The surface covered by the binder was a largely hydrophobic patch on a bacterial SGNH/GDSL hydrolase family protein, formed by strand residues, adjoining loops and nearby stretches of helix. The binder was a nanobody of 114 residues. All structures and effects on binding were computed, not measured, and may be mistaken.

Target sequence: DLIILQGTDDDWLHGYWAGVPIGTDKTDTKTFYGAFCSAIEVIRKNNPDSKILVMTATRQCPMSGTTIRRKDTDKNKLGLTLEDYVNAQIRACSELDVPVFDAYHTDYFKPYNPAFRKASMEDGLHPNEKGHEVIMY

Starting nanobody: QVQLQESGGGLVQAGGSLRLSCAASGSTRGIDYMGWYRQAPGKQREFVAISVFEFTLYAGSVKGRFTISRDNAKNTVYLQMNSLEPEDTAVYYCNVQIRARNYWGQGTQVTVSA

Predicted starting complex, target first:
Amino acid sequence: DLIILQGTDDDWLHGYWAGVPIGTDKTDTKTFYGAFCSAIEVIRKNNPDSKILVMTATRQCPMSGTTIRRKDTDKNKLGLTLEDYVNAQIRACSELDVPVFDAYHTDYFKPYNPAFRKASMEDGLHPNEKGHEVIMY
Amino acid sequence: QVQLQESGGGLVQAGGSLRLSCAASGSTRGIDYMGWYRQAPGKQREFVAISVFEFTLYAGSVKGRFTISRDNAKNTVYLQMNSLEPEDTAVYYCNVQIRARNYWGQGTQVTVSA
């Protein structure tokens, strides 16, 4: 089996933009780095025959009507952007030898491109939901 | 220590087909996936397709027209590009990830004329 672990914006925005400190120690579960590494180890333990692919968070600029509510380039109160958390996922995957598809830097999802936003919103799908289900096969 | 040899680019009329190849050699133990990216003039490099385990992942703009495949004996990845459109014109880059590290080819030009 294949387990895809999709990155999100939760740690970047945690506590109303306060953010989770990233850290560098895989055992420090109060940090993003440690919590992420711990999650991988739990998945491996509970699913020893499964293969794991990490897919990082994608670019994002969520809209409310015509107004952008936030951009992935905005800094949280720790001075960190979504990209900083993406880079931490990639570093952790390198440490744990887990395959990682960098959906952020590859522009897999193009929310700043109006044509892409229009097409993506019209079909009601985006990589976080459909990508996980449709492309796993 | 990892060498990527790309081939198969060229000029083709709209509606036509091309098949790209990329052979990986050197320290290739532990390949996570192989794939293709592209960069059109004035644009950022964008994802096209990867072959990961028994699965494939495609950019929406090429799904149904492009097919990625591999020859494990040769450590070679292919991209069959059908129903080509002028918007597919770009430099196509081979990508190989080995133990979570990415390696890139030098690129091969694909030009689709109207």

Residues are numbered sequentially along each chain, not by an antibody scheme. At the start, the nanobody's CDR2 residues V52, F53 and F55 lay over target strand residues L2, K51 and L53. Binder F47, I50 and L57 gathered around target F101, and binder Y33 and Q97 hydrogen-bonded to the backbone of target V100. Each step changed the best design so far, termed the parent.

Step 1 combined F53→W and T56→S in CDR2. F53 had packed against target L2 and K51, while T56 only grazed target Y137. The pair was predicted to strengthen binding and was carried forward. In a shifted pose, W53 kept the old contacts and reached target I52 and P99, and binder Y33 gained packing on target V100. S56 made no stable contact. The larger indole plausibly covered more nonpolar surface, although neither change was tested alone.

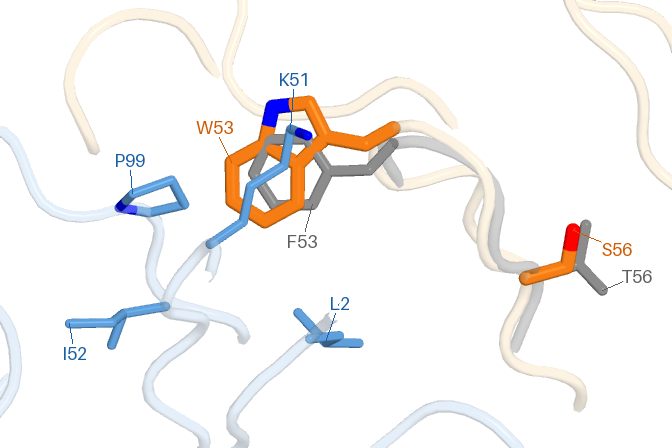
F53→W and T56→S with target L2, K51, I52 and P99; old side chains are gray, new ones orange and target residues blue. Each close-up shows one of several predicted models, with close polar atoms joined by dashes; the description keeps to bonds found in a majority of the models.

Step 2 introduced Y33→L in CDR1 and A100→L in CDR3. Y33 had packed on target L53 and V100 and bonded to the V100 backbone, and A100 had rested on target S94. The variant underperformed by a wide margin in silico and was discarded. It could not be placed reliably on the target. Loss of the tyrosine's ring and hydroxyl, crowding against the helix, or both may have been responsible.

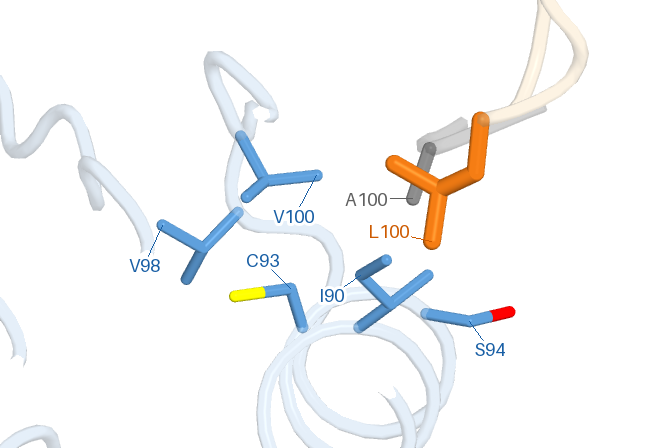
A100→L with target I90, C93, S94, V98 and V100.

Step 3 made the CDR2 change Y58→I, at a residue that only brushed target Y108. It was predicted to be neutral, and the parent was kept. I58 packed on target I135 and formed a backbone-to-backbone hydrogen bond with target E133, but these contacts brought no evident advantage.

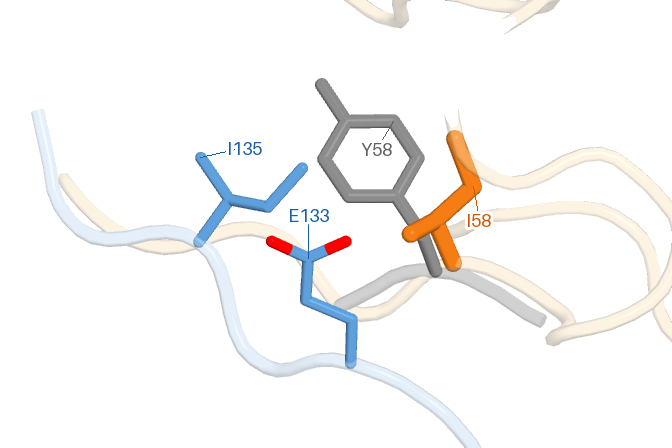
Y58→I with target E133 and I135.

Step 4 paired I50→F in CDR2 with R99→Y in CDR3. I50 had packed on target F101, and R99 had lightly touched target D97. A large predicted loss followed, so neither was retained. No dependable pose emerged. A ring at position 50 may have crowded F101, and tyrosine removed a positive charge near an aspartate, but the two effects could not be separated.

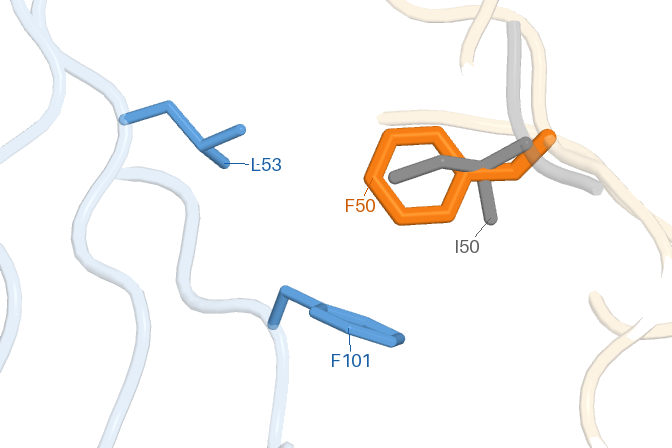
I50→F with target L53 and F101.

In step 5, S56→K replaced a CDR2 residue that had no lasting contact with the target. The variant outperformed the parent in silico and succeeded it. K56 also stayed clear of the target, but binder F55 gained packing on target L53 and binder L57 on target Y108, while binder R101 lost a hydrogen bond to target S94. The benefit was probably indirect, perhaps through the seating of CDR2.

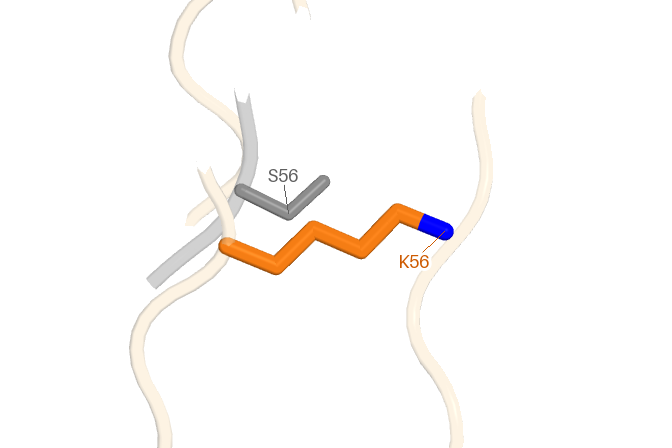
S56→K, with no target residue close enough to be drawn.

Step 6 repeated Y58→I on the new parent, where Y58 still just reached target Y108. This time the change was predicted to weaken binding and was dropped. I58 found no stable partner and the pose shifted. Binder F47 gained a backbone hydrogen bond with target T106, but binder V52 and F55 lost target L53, and F55 also lost target I4. That lost packing may explain the difference from step 3.

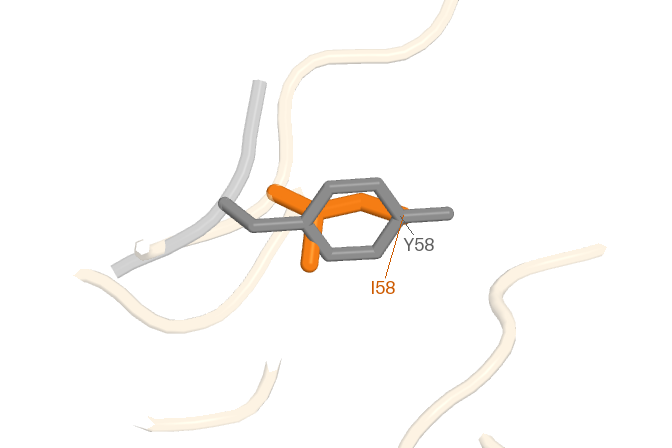
Y58→I, with no target residue within drawing range.

Step 7 made two conservative changes, I50→V and R99→K, at residues that packed on target F101 and grazed target D97, respectively. Together they were predicted to be strongly deleterious, and the parent stood. The nanobody adopted a different pose, in which V50 still met F101 but K99 had no stable contact. Exact side-chain shape may matter at one or both positions, since hydrophobicity and charge were preserved.

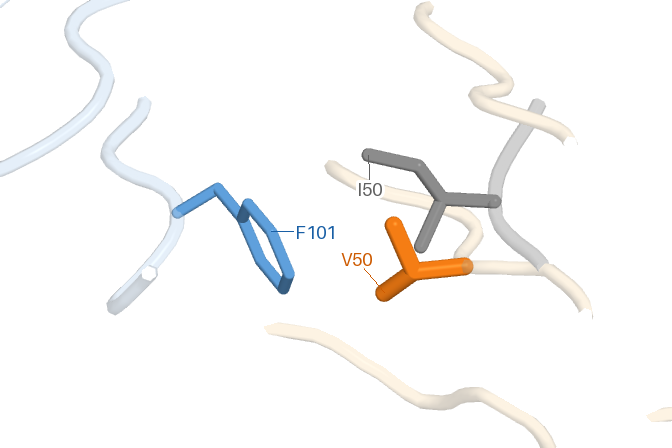
I50→V with target F101.

Step 8 tested Y33→T alone, where the tyrosine had packed on target V100 and bonded to its backbone. The result was a predicted loss, and the change was not kept. T33 made only marginal contact with target P99, and binder Q97 lost its packing on target V100. Threonine has a hydroxyl, but was probably too short to replace either the hydrogen bond or the ring.

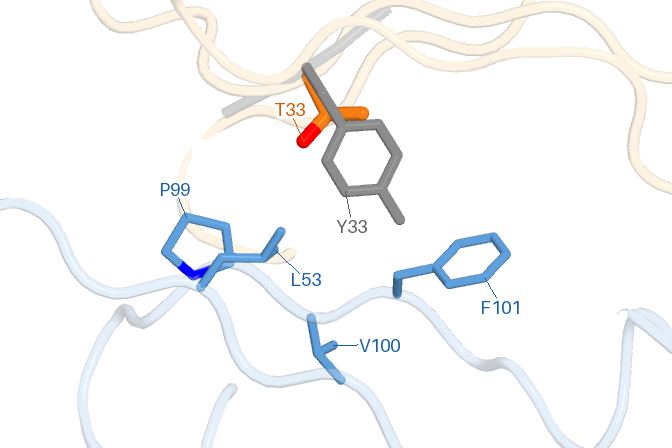
Y33→T with target L53, P99, V100 and F101.

Step 9 combined G30→S in CDR1 with V52→A in CDR2. G30 had no persistent contact, whereas V52 packed on target L53. The pair gave a predicted gain and entered the parent. S30 remained off the target, and A52 only skimmed target L2 and L53, but binder Y33 gained packing on target F101 and binder F55 on target M55. Alanine may have let the neighboring rings settle closer, or serine may have stiffened CDR1; the step did not distinguish these possibilities.

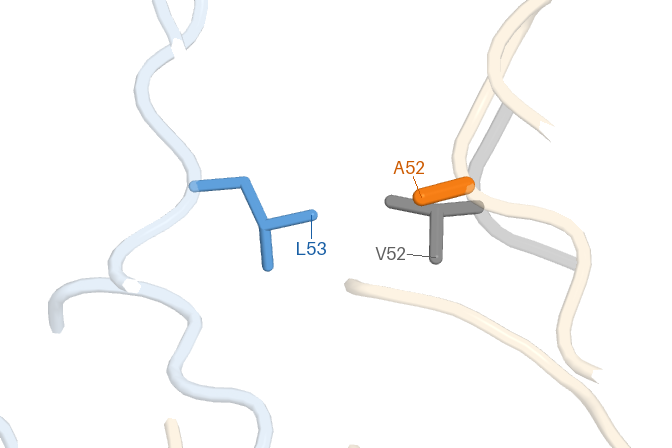
V52→A with target L53.

Step 10 introduced R99→W, at an arginine that now packed on target D97. The change was predicted to weaken binding markedly and was rejected. W99 still lay against D97, but binder Y33 lost its packing on target V100. A bulky, uncharged ring was probably a poor partner for the carboxylate and may have disturbed the neighboring contacts.

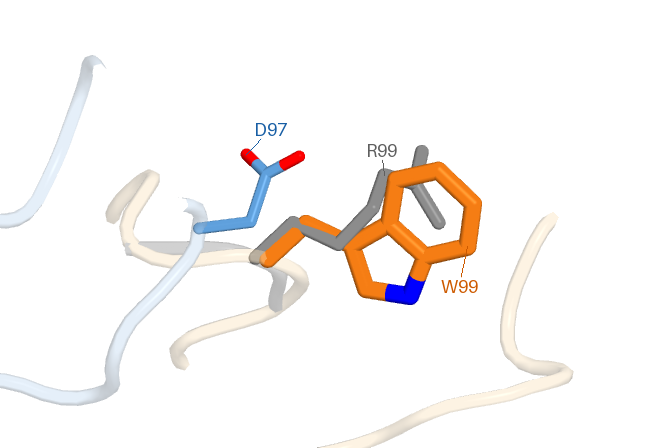
R99→W with target D97.

In step 11, R99→T replaced the same arginine beside target D97. This variant underperformed in silico and was set aside. T99 also packed on D97, so the contacts alone did not explain the result. With both a large and a small uncharged residue faring worse, arginine's charge or reach appeared to be useful here.

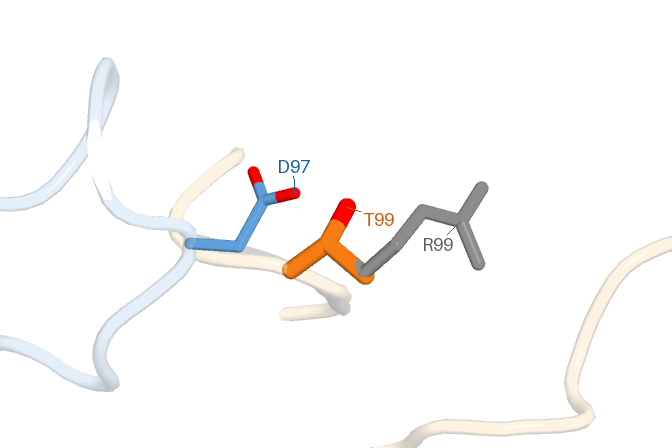
R99→T with target D97.

Step 12 joined Y33→R to the CDR2 change L57→V. Y33 had packed on target L53, V100 and F101 and bonded to the V100 backbone, and L57 had packed on target F101 and Y108. The combination was predicted to be highly deleterious and was not adopted. No trustworthy pose was obtained. Placing a charge among hydrophobic residues and shortening the leucine were both plausible causes.

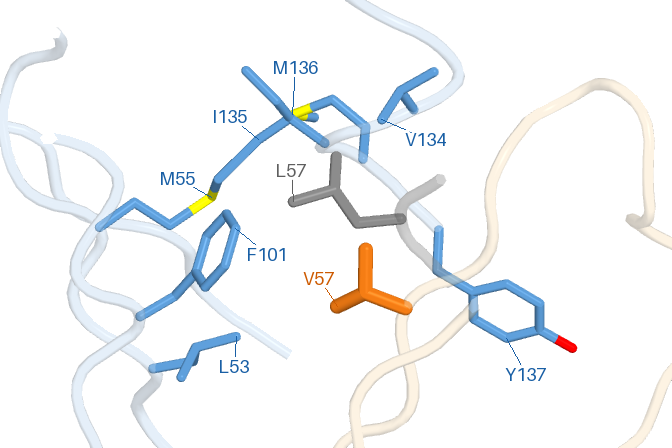
L57→V with target L53, M55, F101 and V134 to Y137.

Step 13 made K56→R and A100→T. K56 had no stable contact, and A100 lightly touched target C93, S94, V98 and V100. Predicted binding was essentially unchanged, so the parent remained. R56 stayed off the target, T100 packed on target S94 and D97, and binder R99 traded its packing on D97 for a salt bridge. Both changes appeared to be tolerated, though opposing effects could have canceled.

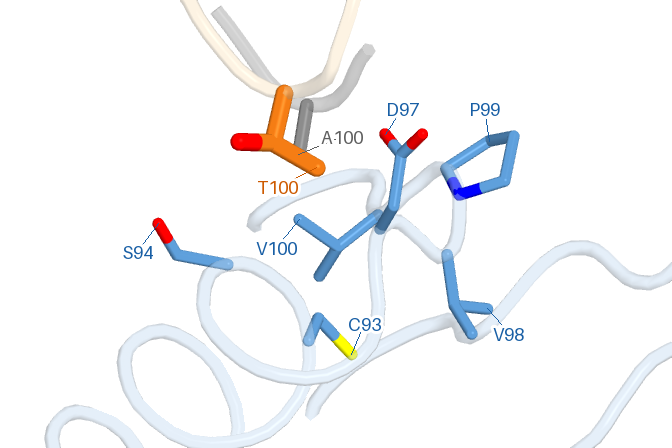
A100→T with target C93, S94 and D97 to V100.

Step 14 combined L57→M and R99→G, replacing residues that packed on target F101 and Y108 and on target D97, respectively. The pair was predicted to weaken binding and was not carried forward. M57 kept the leucine's contacts and added target M55, while G99 only skimmed target D97 to P99. Among other rearrangements, binder R29 formed a salt bridge with D97, but binder Y33 lost packing on target V100 and binder W53 on target P99. The outcome fitted the earlier arginine replacements, although methionine may have contributed.

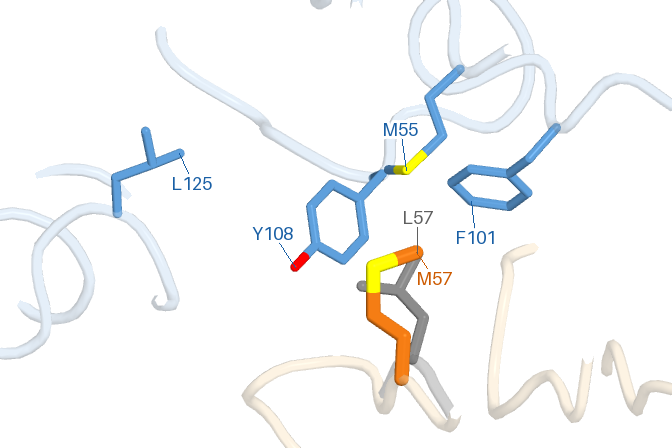
L57→M with target M55, F101, Y108 and L125.

Step 15 introduced F55→N and L57→V in CDR2. F55 had packed against target L2, I4, L53, M55 and H132, and L57 against target F101 and Y108. A large predicted loss left the parent in place. N55 retained only L2, V57 scarcely reached Y108, and binder Y33 lost packing on target V100. The smaller side chains probably left much of the hydrophobic patch uncovered.

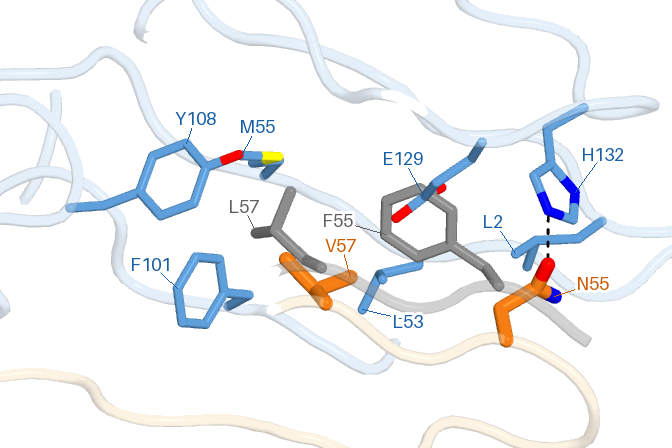
F55→N and L57→V with target L2, L53, M55, F101, Y108, E129 and H132.

Step 16 paired D32→N in CDR1 with Y58→G. D32 had packed on target P99, and Y58 had brushed target Y108. The variant underperformed substantially in silico and was discarded. N32 had no stable contact, G58 remained at the edge of Y108, and binder A52 gained packing on target L53. Losing the P99 contact or making CDR2 more flexible could each have been costly.

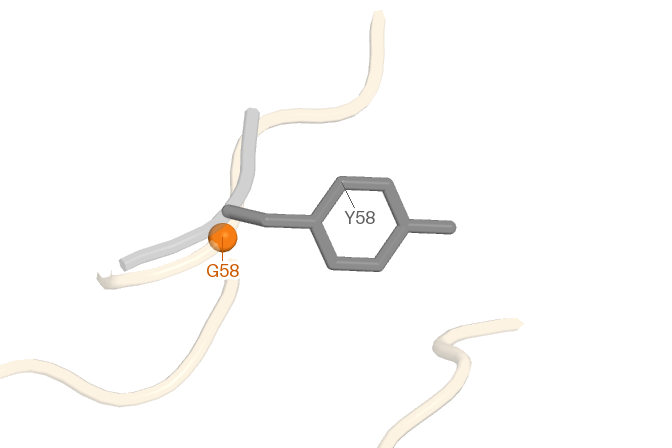
Y58→G, with no target residue near enough to be shown.

Step 17 isolated D32→N, again replacing the aspartate that lay on target P99. It was predicted to be strongly deleterious and was not retained, so this change could have accounted for step 16 by itself. N32 still packed on P99 and binder A100 gained target S94, but binder Y33 lost packing on target L53 and V100. The carboxylate may have helped position CDR1 and its tyrosine, though no direct charged contact explained the effect.

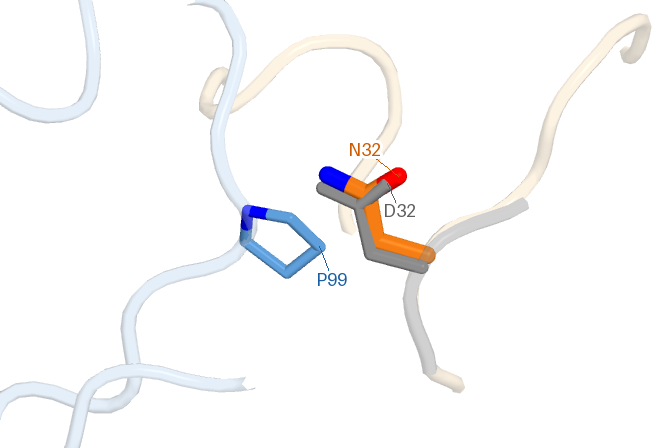
D32→N with target P99.

Step 18 combined I50→F and A100→P. I50 had packed on target F101, and A100 had grazed target C93, S94, V98 and V100. The pair was predicted to weaken binding greatly and was rejected. In a shifted pose, F50 packed on target L53 and F101, P100 only brushed S94, and binder R29 and R99 formed salt bridges with target D97. Binder Y33 lost L53, suggesting that the new ring displaced it, although proline may also have distorted CDR3.

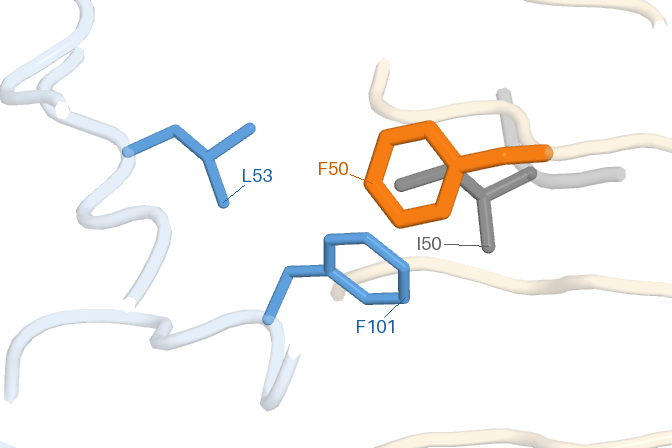
I50→F with target L53 and F101.

The best design overall came from step 9 and carried G30→S, V52→A, F53→W and T56→K relative to the start. It far outperformed the starting nanobody in silico, with moderate confidence in the modelled interface.

Final nanobody: QVQLQESGGGLVQAGGSLRLSCAASGSTRSIDYMGWYRQAPGKQREFVAISAWEFKLYAGSVKGRFTISRDNAKNTVYLQMNSLEPEDTAVYYCNVQIRARNYWGQGTQVTVSA

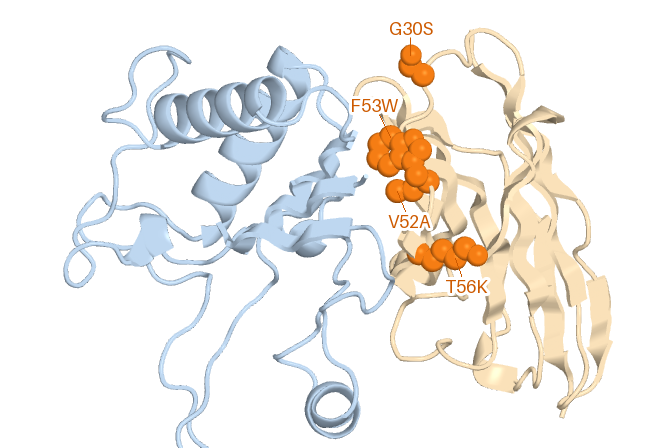
The final complex, with the target in pale blue, the binder in pale orange and side chains that differ from the start as orange spheres.

The predictions favored broad aromatic and aliphatic coverage of this target. On the binder, that meant W53 against target L2, K51 and P99, F55 across the strand residues, and F47, I50 and L57 around target F101. Apart from the untested F47, these positions were varied only in pairs, so their individual requirements remained uncertain. Single changes supported tyrosine at binder position 33, bonded like binder Q97 to the target V100 backbone, along with aspartate at 32, arginine at 99 near target D97, and lysine over serine at 56. Small residues at binder positions 52 and 100 were compatible with the best-performing designs. The predictions argued against removing the ring at 33, neutralizing 32 or 99, resizing 50, or shrinking 55 and 57 together, and new salt bridges did not rescue designs in which binder Y33 lost packing.